Side-chain substitutions in a minibinder against a bacterial macro domain protein

The target is a bacterial macro domain-containing protein with the sequence: MVEKVLIGNIFDSKVQTLVNTVNCVGVMGKGLALEFKKQFPEMFKEYEKKCKDGEVRLGQPYLYKHSMYQWILLFPTKDDWRSISKLSDIEGGLLYLKKYYKDWEITSLAVPPLGCGLGALDWRIVGPTLYRHLNALDIPIELFAPQGTPAHELTPEFLANPSQAQLVEDTNGSKSKVEPGFISILEVLRRLEEMPYHWPVGRTVFQKICYFGTLLGLNTGLKFYRASYGPFSSELKTKLTKLSNNGLVSEEKSNNTFRIRVGKTFDDAKKMYADEIIKSEEIIAKLVDLFCRLDREKAEIAATVDFAWRTMKIKHTGKATEEDVLTEVMEWKKHRKPVYDRKEVIQTIHNLAVHRWLDLDPKKHLDECELLEV

The starting design is a minibinder of 67 residues: MTPEEMINELLDALEYLLEYIDDYLVKHGIKEGSDENWEARKAAQEAEDFVDDVVEELEELMEEENN

Backbone model:
Amino acid sequence: MVEKVLIGNIFDSKVQTLVNTVNCVGVMGKGLALEFKKQFPEMFKEYEKKCKDGEVRLGQPYLYKHSMYQWILLFPTKDDWRSISKLSDIEGGLLYLKKYYKDWEITSLAVPPLGCGLGALDWRIVGPTLYRHLNALDIPIELFAPQGTPAHELTPEFLANPSQAQLVEDTNGSKSKVEPGFISILEVLRRLEEMPYHWPVGRTVFQKICYFGTLLGLNTGLKFYRASYGPFSSELKTKLTKLSNNGLVSEEKSNNTFRIRVGKTFDDAKKMYADEIIKSEEIIAKLVDLFCRLDREKAEIAATVDFAWRTMKIKHTGKATEEDVLTEVMEWKKHRKPVYDRKEVIQTIHNLAVHRWLDLDPKKHLDECELLEV
Amino acid sequence: MTPEEMINELLDALEYLLEYIDDYLVKHGIKEGSDENWEARKAAQEAEDFVDDVVEELEELMEEENN
């Protein structure tokens, strides 16, 4: 039963068994997992070999007995760097633990905030889930929350009451729900998957679809920034985690490709949000037309050109010219590896202007031809 | 450069490179289960862990500046 909910250093706990959150690849390279590797190098060696042999699996925690008085429960929460922690995988691991902890002779536990972190599950979702499952165990348990968790989110009242936990998430904003514009984004994905010869949609292309969708007026709540392979929104990983845990998307690694696809619950969500789709049909169709022909690099160039045009400071009156946009793109991307091919950037500027993605000064088109003759 | 801009730059570059690595393995027929595939996946996970640590430190700086 959970006796304490706290923020702090799990290694200061006096429990028999410390829980270590791990991936299935064989790396403990940050945060808590890195500290476990430093303190328990033989535990890491066993874990690494098990990962290489495919023996570390989501939903199957395993026990490492370091000493007579100190044990480590390795709890897989994601497969690899591309994976998203799913609440169902955490629940599966907790059910597995409930089934075996007595047979393993576990007498007390310290549990970190499983599946929380950058772009991962929110404590307001995971905390109540951990609290419910761990309270079913007949041993002393200390449950650790992420740094910065508000004090009221550590209380039994918050953690034991799913309605209050859900209410607080709604009050604290968008972290527990995705914006309705994502239903339209997912319809773009569905239509692209139905087209012959489309390019696979990975996270990079998905970023650019979300970029253009947001700029055309879809409510995604995303903010985009200039970056070396951007435009980019760091918030998108959190949104993707929520979409995945609601069954709206699936991120699948296969022998051939990694892809983002619409998930099992999308058809029901589409019915529930039919008005969003109807209102956004022109935007959806425009996005499908743009992205059906773009590979990853071309999608990046297109988004870069559009963002450069929208955010640039021009030093003259009137509309930006093709030369202005080209100069801004090339300066923004000067440190990118490899450097952009100027011909591809110029062609992208022309194509986006012709298709009315950009509103440029048509009289300056001839100046772009001069730049091509370097 | 603000800490927020640094976070976006780091995460953008990481996402690009990790996706590039996956495409490279597929393009060159480096099959899942091989030592080469596993070493590449391990290197990719190490890079993600490093960047995530830096991002967490930058987020701490943002909170201190807002206080």

The binder meets the target with two helices. The first runs along a target loop carrying Y225, A227, S228, Y229 and F232, then passes T204 and the basic residues R203, R296 and R82. The second faces the target's V25–K30 loop, K78 and L118, while target W81 touches both helices. Each round modifies the incumbent, the best design so far, and is compared with it. All structures and binding effects described here are computed, and only experiment could confirm them.

1. Given A44W, the model expects binding that is greatly diminished. Binder A44, in the second helix, rests against target W81, and the tryptophan variant cannot be placed reliably on the target. A plausible inference is that a space suited to a methyl group has no room for an indole ring. The starting design remains the incumbent.

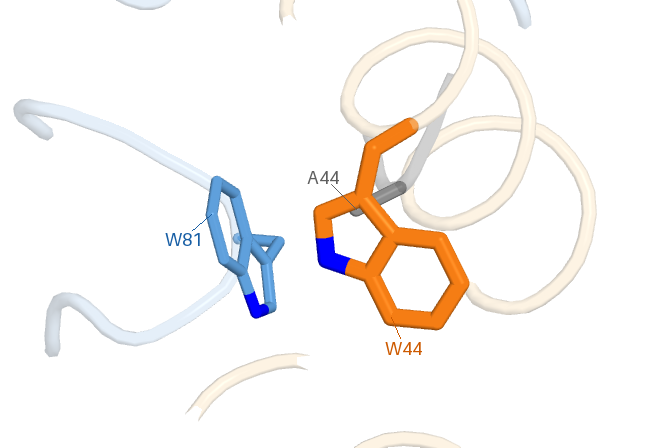
Binder A44W, overlaid on the earlier design's pose beside target W81, with the old side chain gray, the new one orange and target residues blue. These views use one predicted model apiece and draw its polar contacts as dashes; only those that persist from model to model count as bonds in the text.

2. The variant carrying N8W and D12S is predicted to be a weaker binder than the incumbent. In the first helix, N8 lies against target Y225 and F232 and hydrogen-bonds to S234, whereas W8 touches only Y225. D12 contacts target A227, Y229 and F232 and accepts hydrogen bonds from the S228–G230 backbone, whereas the shorter S12 reaches only F232. Binder E4 and E15 also lose contacts. The looser fit along this loop probably explains the decline, though the share of each substitution is unknown. Neither is kept.

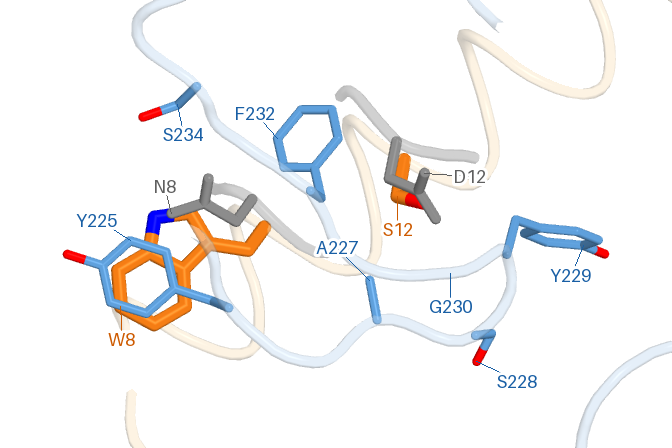
Binder N8W and D12S beside the target segment that includes Y225, Y229, F232 and S234.

3. With Y20L and D52L, computed affinity for the target is far lower. Binder Y20, in the first helix, only grazes target R296, but D52, in the second, forms a salt bridge with target K30. The variant has no dependable bound arrangement. Leucine cannot pair with a charge, which makes position 52 the likelier cause, although this round cannot separate the two. The incumbent stands.

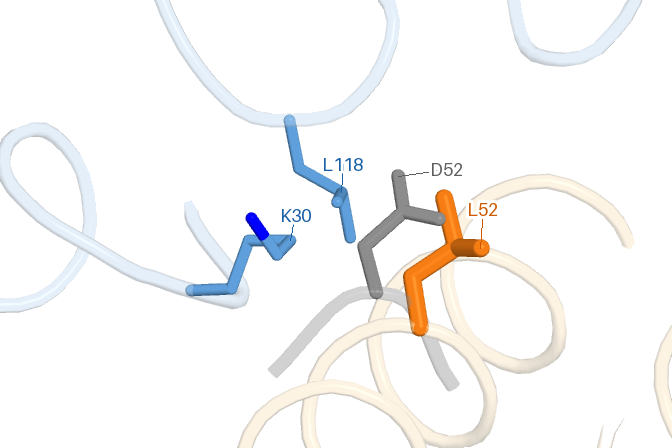
Binder D52L with target K30 and L118.

4. According to the prediction, N8I and K42Y make the binder much worse at holding the target. Isoleucine removes the amide with which binder N8 hydrogen-bonds to target S234. Tyrosine removes the charge of binder K42, which lies against target V27 and pairs with target E48. No credible complex emerges, so there are no new contacts to examine. Either loss of polar chemistry could be responsible, and both substitutions are discarded.

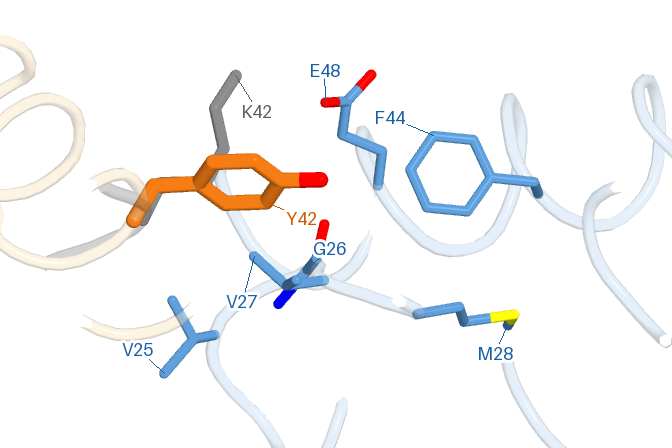
Binder K42Y, overlaid on the earlier design's pose, near target V25–M28, F44 and E48.

5. K42R makes essentially no difference to predicted complex formation. Binder R42 reproduces both the contact with target V27 and the salt bridge to target E48, and binder Q45 picks up a contact with target V25. Lysine and arginine each offer an aliphatic stalk ending in a positive charge, which may be why they are interchangeable here. The incumbent retains K42.

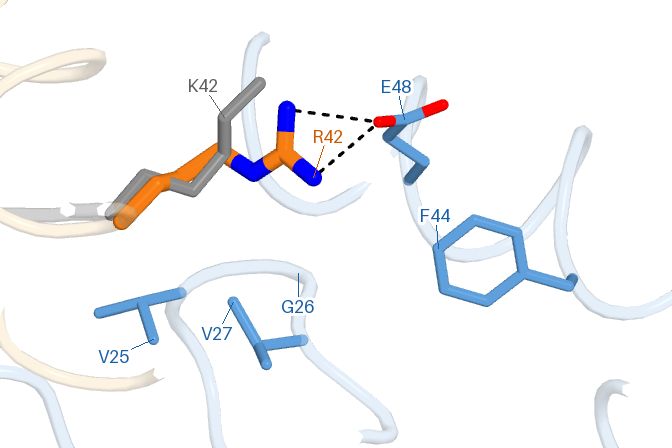
Binder K42R with target V25–V27, F44 and E48.

6. For A13E, modelled binding to the target is higher. Binder A13, in the first helix, merely touches target Y229, while E13 lies against both S228 and Y229 and hydrogen-bonds to them. Elsewhere, binder L11 gains contact with target S234 and binder E19 forms a salt bridge with target R296, although binder D12 loses its bond to the G230 backbone. The gain plausibly comes from a carboxylate reaching polar groups that alanine cannot engage. This variant becomes the incumbent.

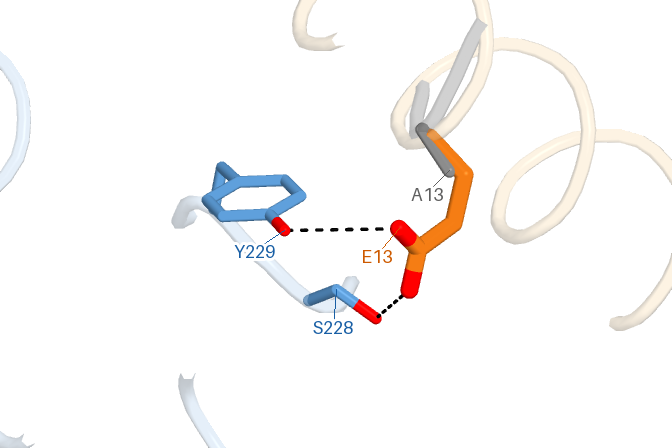
Binder A13E with target S228 and Y229.

7. Given E19D and D22E, the model expects improved binding. The two substitutions preserve charge while altering reach along the first helix. The shorter D19 gives up hydrogen bonds to the backbone of target R203 and T204, but keeps its bond to the T204 side chain and now pairs with R82 as well as R296. The longer E22 keeps the salt bridge to target R82, adds contacts with W81 and T257, and hydrogen-bonds to the F258 backbone. Binder E32 trades a salt bridge with target K253 for a bond to the N256 backbone. The acids appear better matched to their partners, though neither can be credited alone. Both enter the incumbent.

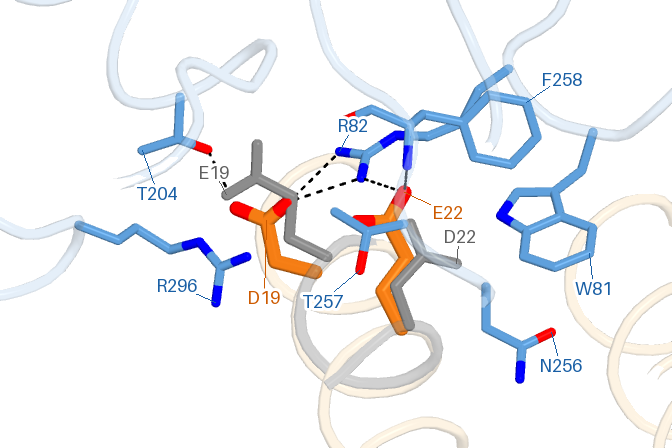
Binder E19D and D22E among target W81, R82, T204, T257, F258 and R296.

8. As a variant of the incumbent, the design with D19E and K42H is predicted to be a far weaker binder. E19 recovers its backbone bonds to target R203 and T204 but loses the salt bridge to R82. H42 touches target G26 and V27, yet offers target E48 only a hydrogen bond in place of a salt bridge, as expected of a largely neutral side chain. Binder D35 also parts from target K52, and binder V55 from target L118. Since earlier incumbents accommodate E19, the lost charge at position 42 is a reasonable but unproven explanation. Neither substitution is retained.

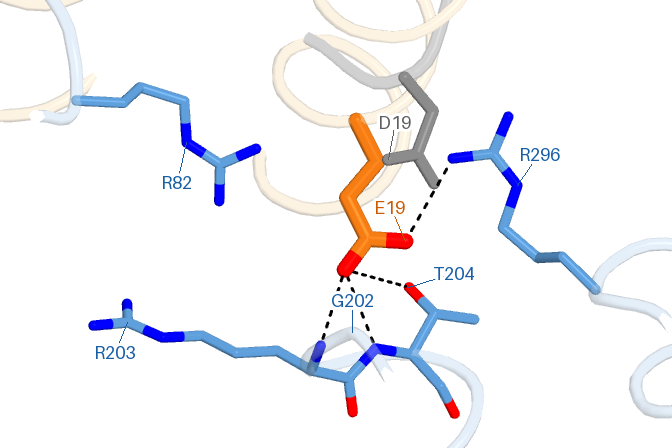
Binder D19E with target R82, G202, R203, T204 and R296.

9. With E22W and Q45H, computed affinity is much lower. Binder W22 spreads over target W81, K253, N256 and F258, but forfeits the R82 salt bridge and the F258 backbone bond. In the second helix, H45 keeps the glutamine's contacts with target N23 and V27 and adds W81, while its hydrogen bond moves from K78 to N23. The salt bridges from binder E15 to target R82 and from binder D19 to target R296 also disappear. The bulkier rings may unsettle the surrounding polar network, with their separate effects unresolved. The incumbent is unchanged.

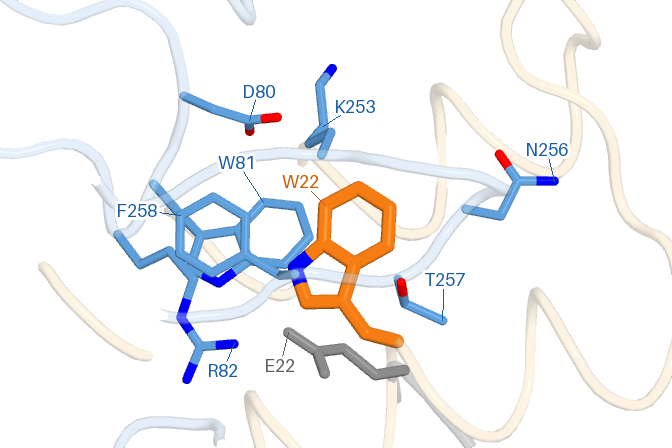
Binder E22W with target D80–R82, K253 and N256–F258.

10. According to the prediction, D52L alone makes the binder far worse at holding the target. In the incumbent, D52 touches target K30 and L118 and forms a salt bridge with K30; with leucine, the model finds no trustworthy placement. This substitution could therefore account for round 3 without any help from Y20L. Charge pairing with K30 seems to matter more than any hydrophobic contact leucine could make with L118, and D52 stays.

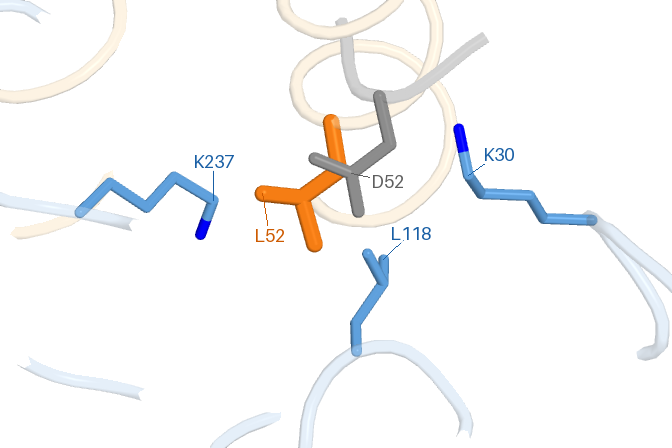
Binder D52L with target K30, L118 and K237.

11. D12L and E22Q together leave predicted complex formation about the same. Binder L12 loses the hydrogen bonds to the target's S228 and Y229 backbone but still lies against Y229 and F232. Binder Q22 loses the R82 salt bridge and the W81 contact while retaining T257 and the F258 backbone bond. New contacts, from binder Y16 to target T204 and E300 and from binder V26 to target N256, may compensate. Neither acid therefore seems indispensable, and the decline in round 2 may owe more to N8W or to the small size of serine. The incumbent keeps D12 and E22.

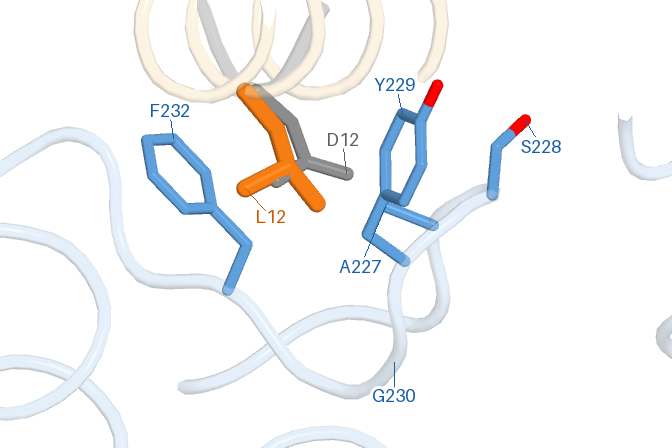
Binder D12L beside target A227–G230 and F232.

12. For L11F and Y16H, modelled binding is higher. Both lie in the first helix and keep their partners: F11 contacts target F232 and S234, and H16 contacts target Y229. Binder E5 gains a contact with target Y225, while binder E4 loses its hydrogen bond to Y225 and binder E13 no longer rests on Y229. Phenylalanine may suit the aromatic F232 better than leucine does, but the contacts do not clearly explain the gain or assign it to either substitution. Both pass into the incumbent.

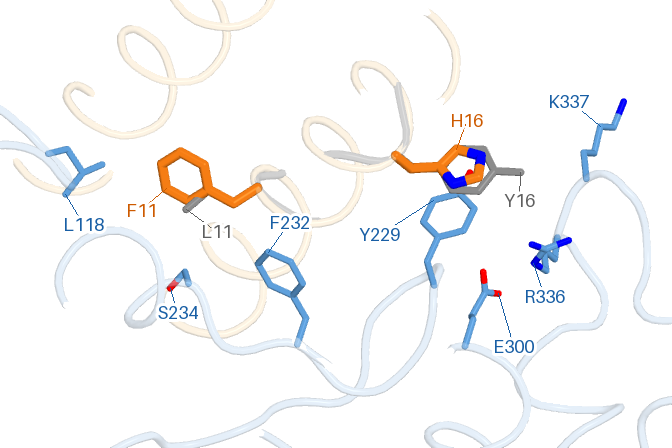
Binder L11F and Y16H near target Y229, F232, S234, E300 and R336.

13. Given V26I and R41A, the model expects sharply diminished binding. Binder V26, in the first helix, only skims target N255–T257. Binder R41, in the second, pairs with target D80 and lies against W81, despite the nearby positive charge of target K253. The variant yields no convincing complex. Truncating the arginine removes the more substantial interactions and is the likelier cause, though crowding by isoleucine cannot be excluded. Both are rejected.

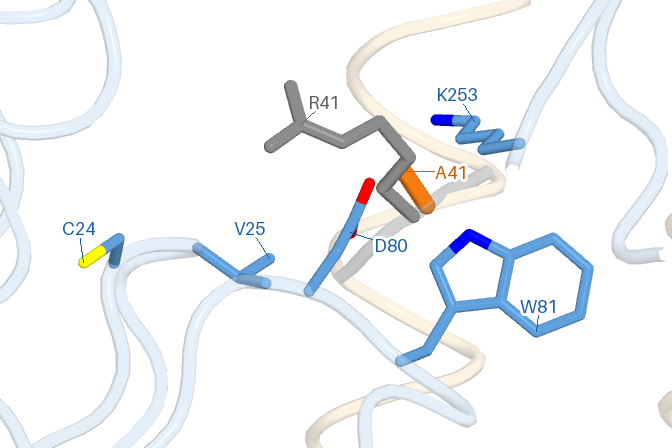
Binder R41A, overlaid on the earlier design's pose, with target C24, V25, D80, W81 and K253.

The best design overall is that of round 12, which carries L11F, A13E, Y16H, E19D and D22E. It has a confidently modelled interface and is predicted to bind far better than the starting design. Its sequence is: MTPEEMINELFDELEHLLDYIEDYLVKHGIKEGSDENWEARKAAQEAEDFVDDVVEELEELMEEENN

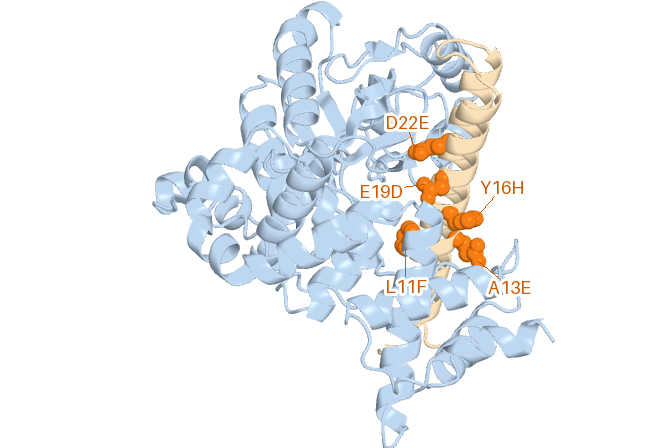
The final complex, with the target pale blue, the binder pale orange and side chains that differ from the start as orange spheres.

For this target, the predictions favor a first helix that combines a close fit to the Y225–S234 segment with well-placed acids. Binder N8 and E13 supply hydrogen bonds there, F11 and H16 set rings against target F232 and Y229, and position 12 appears to accept either aspartate or leucine. Binder D19 pairs with target R82 and R296, while position 22 seems to suit a side chain long and polar enough to bond with the target's F258 backbone, such as glutamate or glutamine.

On the second helix, the predictions favor an acid at position 52 facing target K30, a small residue at 44 against target W81, lysine or arginine at 42 facing target E48, and probably arginine at 41 for target D80. The clearest things to avoid are tryptophan at 44 and leucine at 52, each damaging on its own. Replacing N8, neutralizing 41 or 42, and introducing rings at 22 and 45 are also disfavored, although that evidence comes only from paired substitutions.